Fitting a Minibinder to the Edge of a Peptidase Sheet

An exposed β-strand poses a mixed chemical problem. Its backbone offers hydrogen bonds that a partner strand can satisfy, but the side chains around it differ in what they accept. At this site on peptidase S1 from Brevundimonas, nonpolar patches lie beside acidic residues and a glycine-rich loop, and a 68-residue minibinder must accommodate them all. All structures and binding effects described here are computed, and only experiment could confirm them.

The target sequence is: MIKALFVASALQLTLAASVNAQEIGIEPIYGRVSLAAGGEHAVELKAGGLENIDVTELLPSCRGFVSRGPHFVVDYTAGEAPLVFLVHSKADTTLLVNFPNGSWACDDDSGLNGGDPGLVIFAAPSGQYDIWVGAKEEWATPDATLRITDSAVD

The starting binder is: MKEILEYVKKYEIKRVEIYMEPSSNDGYYIIPVKIKTKDGESFKLRFFVPEEFIEDVLEYIKKLLKLN

Computed backbone of the complex, before any changes:
Amino acid sequence: MIKALFVASALQLTLAASVNAQEIGIEPIYGRVSLAAGGEHAVELKAGGLENIDVTELLPSCRGFVSRGPHFVVDYTAGEAPLVFLVHSKADTTLLVNFPNGSWACDDDSGLNGGDPGLVIFAAPSGQYDIWVGAKEEWATPDATLRITDSAVD
Amino acid sequence: MKEILEYVKKYEIKRVEIYMEPSSNDGYYIIPVKIKTKDGESFKLRFFVPEEFIEDVLEYIKKLLKLN
Repeated sequence: MIKALFVASALQLTLAASVNAQEIGIEPIYGRVSLAAGGEHAVELKAGGLENIDVTELLPSCRGFVSRGPHFVVDYTAGEAPLVFLVHSKADTTLLVNFPNGSWACDDDSGLNGGDPGLVIFAAPSGQYDIWVGAKEEWATPDATLRITDSAVD
Repeated sequence: MKEILEYVKKYEIKRVEIYMEPSSNDGYYIIPVKIKTKDGESFKLRFFVPEEFIEDVLEYIKKLLKLN
């Protein structure tokens, strides 16, 4: 299914709705969750993927070797807090997120000393987010924890 | 975010660097925040922000890190 913004922009985003069909519809390897305001979720997973797909070939500003399908999916209902994705692993990992409107965001050098990916999405739209947790080294499948929050910081 | 804050507070902050980069997504900016601690640790956050919320995110970062 095409990820499009559900709000008043739906009519104006008709063209954008057609651009990301190729990666949508694959079942997430580690499941999905519905997350609303104040929510938190953590999932244990293996980063990377047997397909060992180099993200840079599709998204030159992003890094990592990933599975074909997303590792996890979040059905997000927006609140007032930012939507936060964090990855913790003893190995170097990467984070790749597909937004409800089909846009991409990535990170590979956040956290303590740039070792743990993190992405803070301010005013994140409601909808489906597809998440890949990549390995920085080719063919690696290290253990990782993906944390997803929409909680007040305090 | 709570876990990030507790980790950053464990180390005293020496310097906070805030940058702004365009994104490939129309209407969004990337705001990398780099926190250097007095113990030599470095912590990074990457904010993905709609253009109309840039001042709001800067205020959010200031509040988050208790900068005056």

The binder's third strand pairs with the target backbone at Gly111, Asn113, Val120 and Phe122, while its two helices rest on neighboring side chains. Each variant carries one substitution in the binder and is compared with the baseline, the best design up to that point.

Proline 50 to tryptophan is worth a look, because it is predicted to impair binding. Pro50, in the third strand, lies against the target's Ala123, whereas tryptophan finds no lasting contact. The compact ring probably fits where a broad indole cannot settle.

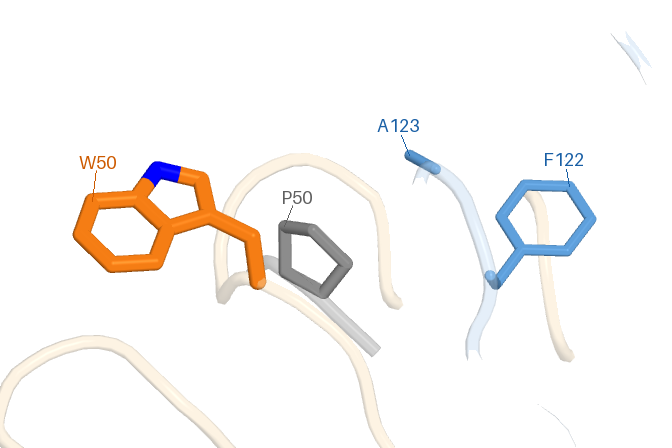
Proline 50 to tryptophan beside Phe122 and Ala123, with the old side chain gray, the new one orange and target residues blue. Throughout, dashed lines are the polar contacts of just the one model drawn; the text counts only contacts that most of the models share.

Methionine 1 to arginine, when placed in the baseline, shifts predicted binding unfavorably. The terminal methionine rests on the target's Val84, Val120 and Val153. With arginine the complex cannot be modelled reliably, but a charged group is plausibly a poor partner for a cluster of valines.

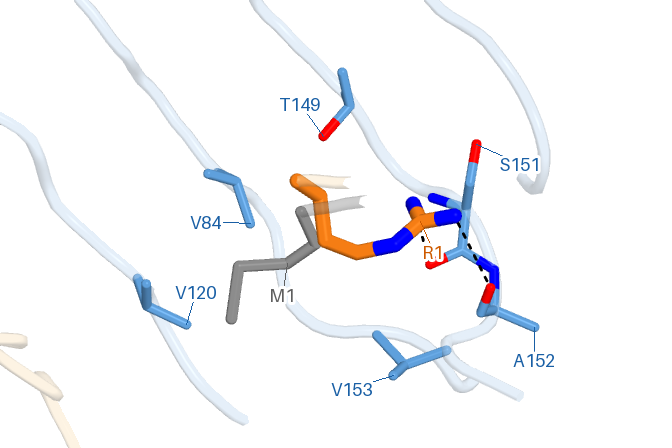
Methionine 1 to arginine, with target residues including Val84, Val120 and Val153.

What the tyrosine 60 to methionine variant does to predicted binding is reduce it. From the second helix, Tyr60 spans the target's Pro82, Phe122 and Val153, and methionine holds none of these steadily. Nonpolar character alone seems insufficient without the ring's breadth and rigidity.

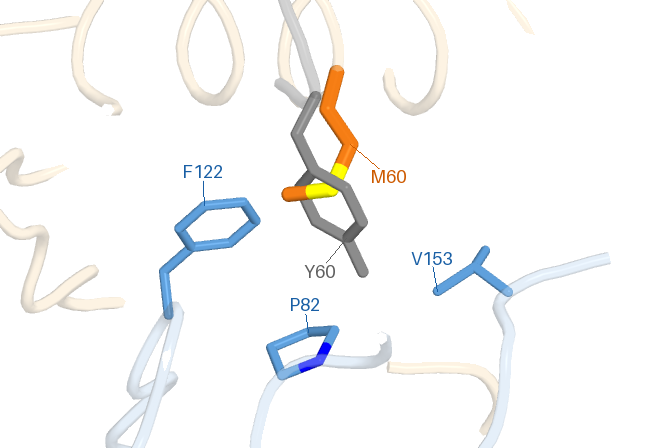
Tyrosine 60 to methionine near the target's Pro82, Phe122 and Val153.

Tyrosine 60 to glutamine is expected to lower affinity sharply. No dependable binding arrangement emerges, so the new contacts are unknown. Glutamine lacks the ring and also brings an amide to a nonpolar patch, which may be why it fares so poorly.

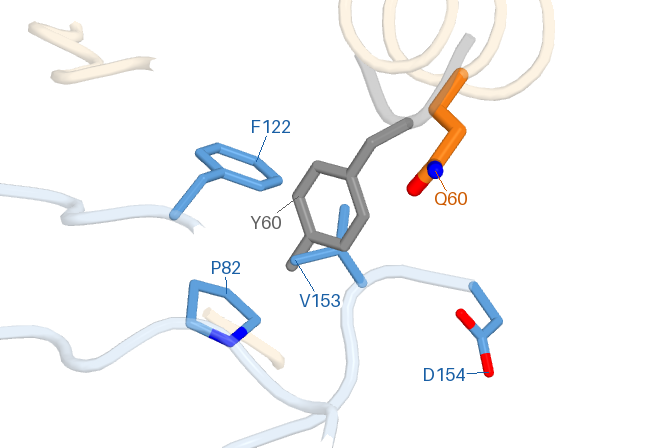
Tyrosine 60 to glutamine near the target's Pro82, Phe122, Val153 and Asp154.

Asparagine 25 to serine merits attention, because it is predicted to improve binding. Both versions of this loop residue touch the target's Ser103 and hydrogen-bond to the backbone of Trp104, so the contacts do not explain the gain. The smaller side chain may make the same bond with less strain. Ser25 joins the baseline.

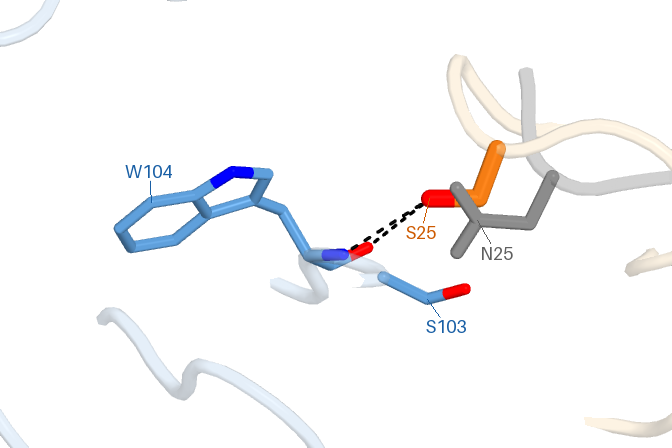
Asparagine 25 to serine beside the target's Ser103 and Trp104.

Isoleucine 4 to phenylalanine, placed in this new baseline, moves computed binding in the unfavorable direction. Ile4, in the first helix, has no stable target contact, and phenylalanine only grazes the target's Leu86. Elsewhere, the binder's Leu5 leaves Val153, and Ser25 trades its bond to Trp104 for one to Ser103. Other contacts form, including a hydrogen bond from the binder's Arg46 to the Cys106 backbone, but apparently do not compensate.

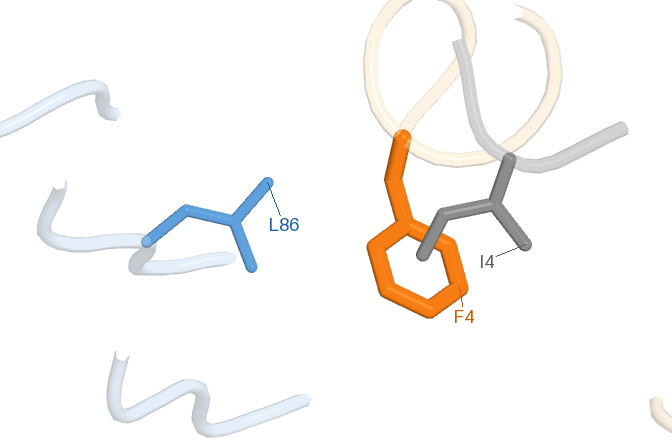
Isoleucine 4 to phenylalanine near the target's Leu86.

The effect of phenylalanine 47 to tyrosine on predicted binding is to reduce it greatly. Phe47, in the pairing strand, sits against the target's Val120. The variant's placement on the target is too uncertain to interpret, although one possibility is that the added hydroxyl lands where it has neither room nor a hydrogen-bonding partner.

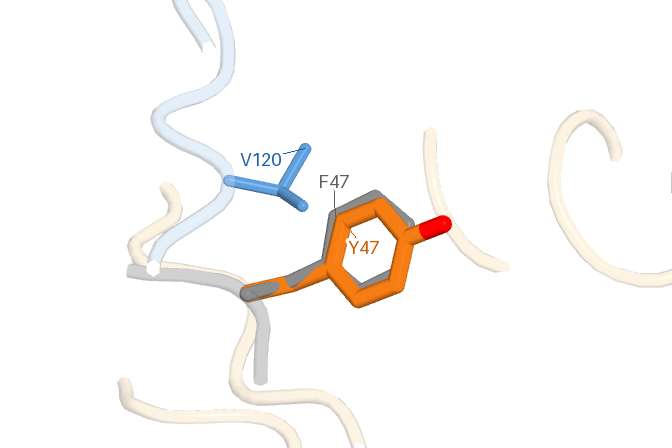
Phenylalanine 47 to tyrosine beside the target's Val120.

Arginine 46 to isoleucine is expected to lower affinity substantially. Arg46, also in the pairing strand, lies along the target's Asp107 and Leu119 and forms salt bridges with Asp107 and Asp109. Isoleucine touches Leu119 and Ile121 and still pairs through its backbone, but the salt bridges vanish. The binder shifts, and its Ser25 and Tyr28 lose their hold on Ser103, Trp104 and Phe99. Nonpolar contact appears to be no replacement for complementary charge here.

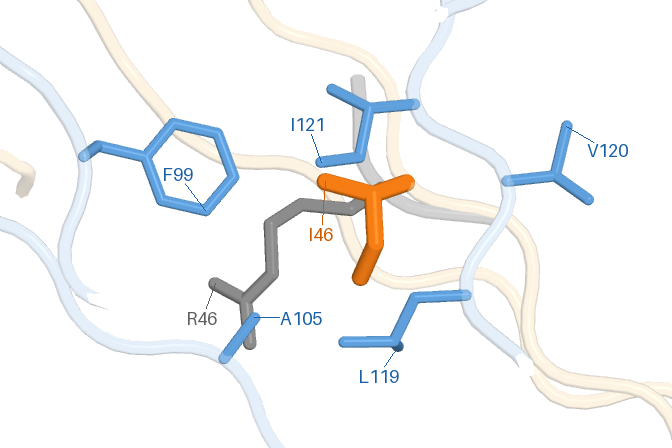
Arginine 46 to isoleucine near the target's Leu119, Val120 and Ile121, with the old binder overlaid on the new pose.

Leucine 64 to asparagine is instructive, because it is predicted to impair binding severely. Leu64, in the second helix, meets the target's Val153, and the variant yields no trustworthy model of the complex. Asparagine is polar and a poor helix former, so both the contact and its supporting helix may suffer.

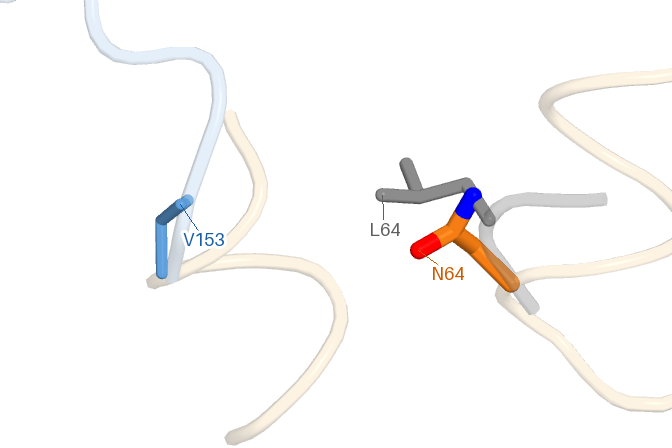
Leucine 64 to asparagine beside the target's Val153.

Valine 57 to phenylalanine leaves predicted binding about where it was. Either side chain reaches from the second helix to the target's Phe122. Small changes elsewhere may cancel: the binder's Leu45 gains contact with Val120 and Lys44 bonds to the Asp109 backbone, while Phe48 loses Ile121. The baseline keeps valine.

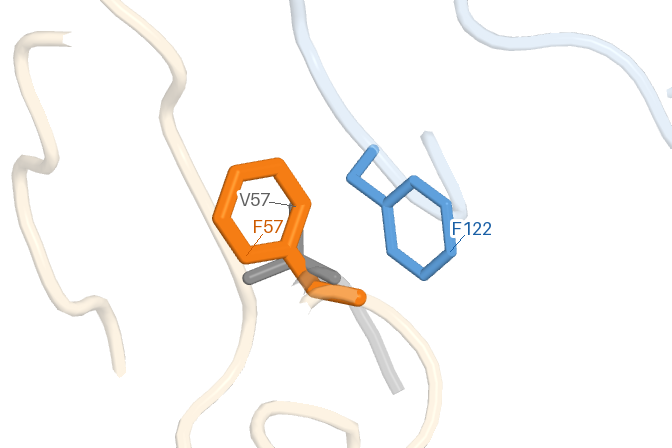
Valine 57 to phenylalanine beside the target's Phe122.

What the lysine 34 to glutamine variant does to computed binding is weaken it. This position in the second strand makes no persistent target contact with either side chain, so the contacts offer no explanation. An indirect effect on the binder's fold or overall charge is possible.

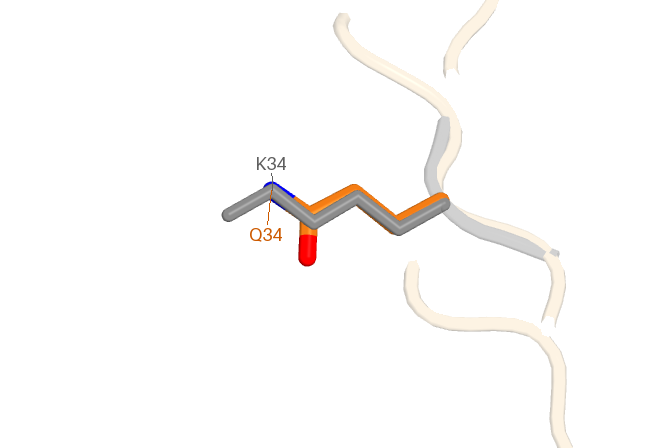
Lysine 34 to glutamine, with the old binder overlaid on the new pose and no target residue close enough to draw.

Phenylalanine 53 to tryptophan is expected to lower affinity markedly. In the loop before the second helix, both rings rest on the target's Phe122 and Ala123. With tryptophan, however, the binder's Phe47 and Pro50 also meet Phe122, while Arg46 loses its packing against Asp107 and Leu119, and Ser25 against Ser103. The extra bulk may change how the whole strand is seated.

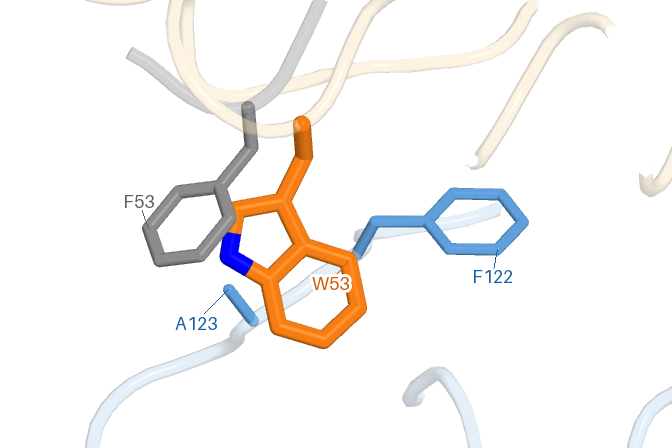
Phenylalanine 53 to tryptophan beside the target's Phe122 and Ala123.

Arginine 46 to glutamate deserves a look, because it is predicted to impair binding heavily. The backbone hydrogen bond to the target's Val120 survives, but the salt bridges give way to a negative charge close to Asp107. Together with the isoleucine variant, this suggests that strand pairing is not enough and that the acidic patch needs a positive partner.

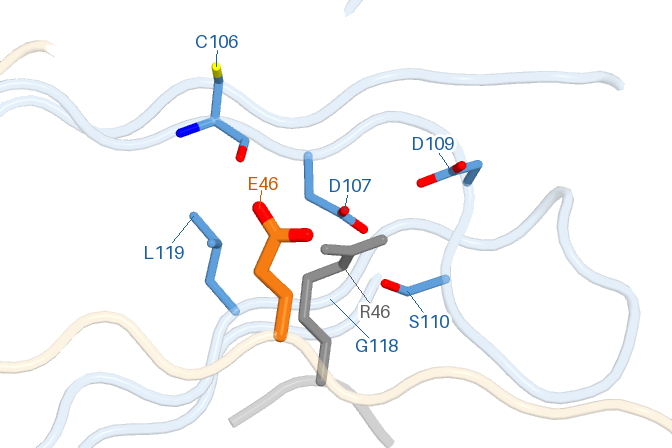
Arginine 46 to glutamate, with target residues including Asp107, Asp109 and Leu119.

Phenylalanine 53 to glutamine, when placed in the baseline, shifts predicted binding far in the unfavorable direction. Glutamine only brushes the target's Phe122 and Ala123, and the binder's Val49 loses Phe122 as well. The amide side chain probably offers too little nonpolar surface to cover this patch.

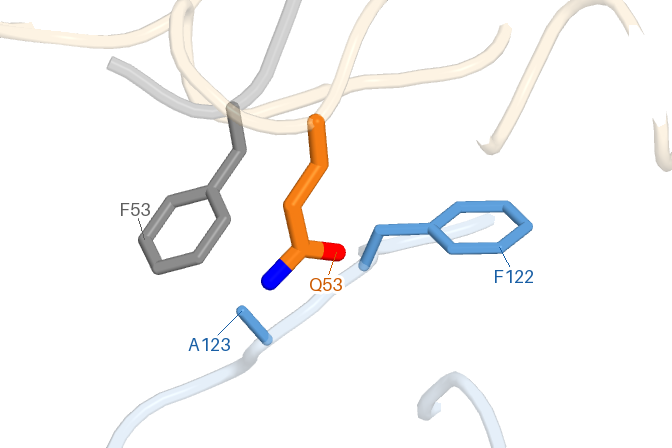
Phenylalanine 53 to glutamine beside the target's Phe122 and Ala123.

The effect of serine 25 to tyrosine on predicted binding is a large reduction. Tyrosine touches more of the target, reaching Phe99 and Asn101 as well as Ser103, but gives up the hydrogen bond to Trp104. The binder moves, its Tyr28 leaves Phe99, and its Phe53 and Asp56 leave Phe122. Despite some new contacts elsewhere, the ring seems too large for a place that accommodates asparagine and favors serine.

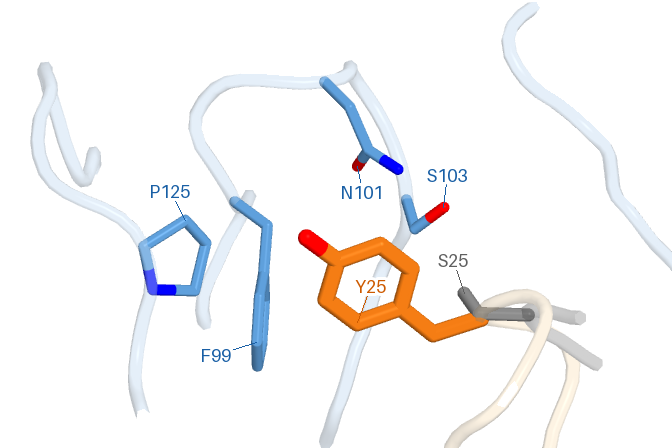
Serine 25 to tyrosine near the target's Phe99, Asn101 and Ser103, with the old binder overlaid on the new pose.

Phenylalanine 53 to lysine is expected to raise affinity. Lysine keeps the contacts with the target's Phe122 and Ala123 and gains no salt bridge, so the contacts leave the improvement unexplained. Its methylene chain may supply the nonpolar surface that glutamine lacks without the bulk of tryptophan, leaving the charged tip in water. Lys53 joins Ser25 in the baseline.

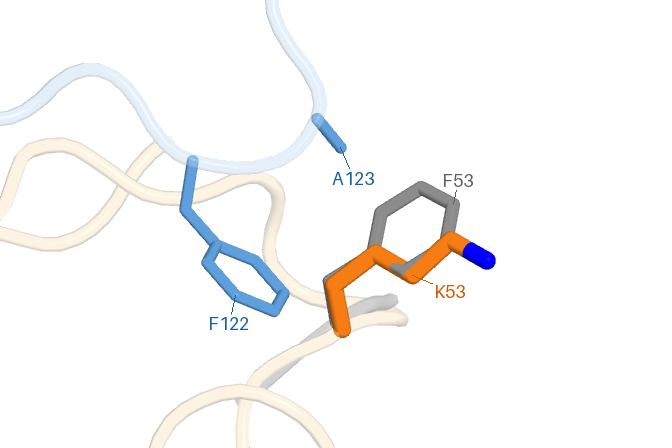
Phenylalanine 53 to lysine beside the target's Phe122 and Ala123.

Isoleucine 4 to phenylalanine is worth revisiting in this baseline, where it is predicted to impair binding severely. Isoleucine has no regular target contact, while the ring now rests on the target's Leu112. The binder's Phe47 and Pro50 gain Phe122, but Met1 loses Val120, Leu5 loses Val153 and Ser25 no longer lies against Ser103. In both baselines, a larger residue here seems to disturb the seating of the first helix.

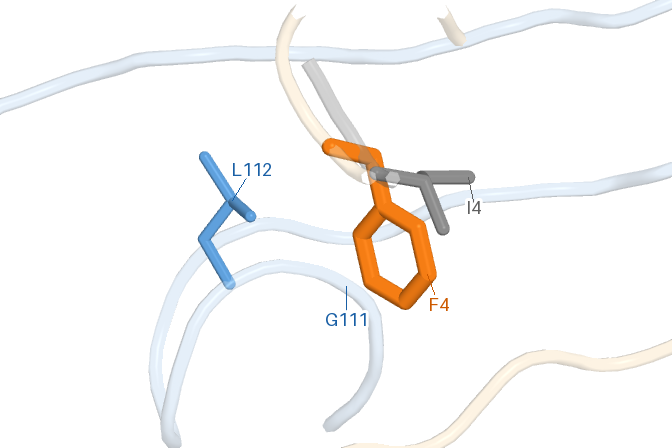
Isoleucine 4 to phenylalanine near the target's Gly111 and Leu112, with the old binder overlaid on the new pose.

The best design overall carries asparagine 25 to serine and phenylalanine 53 to lysine. It is predicted to bind far better than the starting design, and its interface is modelled with confidence.

Its sequence is: MKEILEYVKKYEIKRVEIYMEPSSSDGYYIIPVKIKTKDGESFKLRFFVPEEKIEDVLEYIKKLLKLN

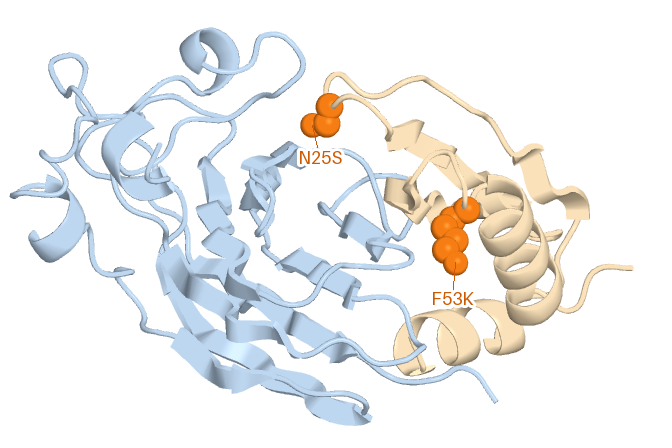
The final complex, with the target pale blue, the binder pale orange and the side chains of Ser25 and Lys53 as orange spheres.

The predictions favor a binder whose strand pairs with the target's loop at Gly111 and Asn113 and its sheet edge at Val120 and Phe122. Along that strand, they favor arginine at position 46, facing the target's Asp107 and Asp109, phenylalanine at 47 against Val120, and compact proline at 50 against Ala123. The binder's Phe48 covers Phe99, Ala105 and Ile121, although no variant tests it.

Around the strand, the target's nonpolar patches appear to want the binder's Met1 on the valine cluster, an aromatic ring at 60 over Pro82 and Phe122, and leucine at 64 on Val153. Position 57 tolerates valine or phenylalanine. Position 25 does best with a small polar side chain that bonds to the target's Trp104 backbone, and position 53 with a long, slender one that lies across Phe122 and Ala123.

The predictions disfavor losing or reversing the charge at binder position 46, adding polar groups at 1, 47 or 64, removing the ring at 60, and placing glutamine at 34 or 53. They also disfavor larger rings at 4, 25, 50 and 53, where added bulk tends to cost contacts that the binder already has.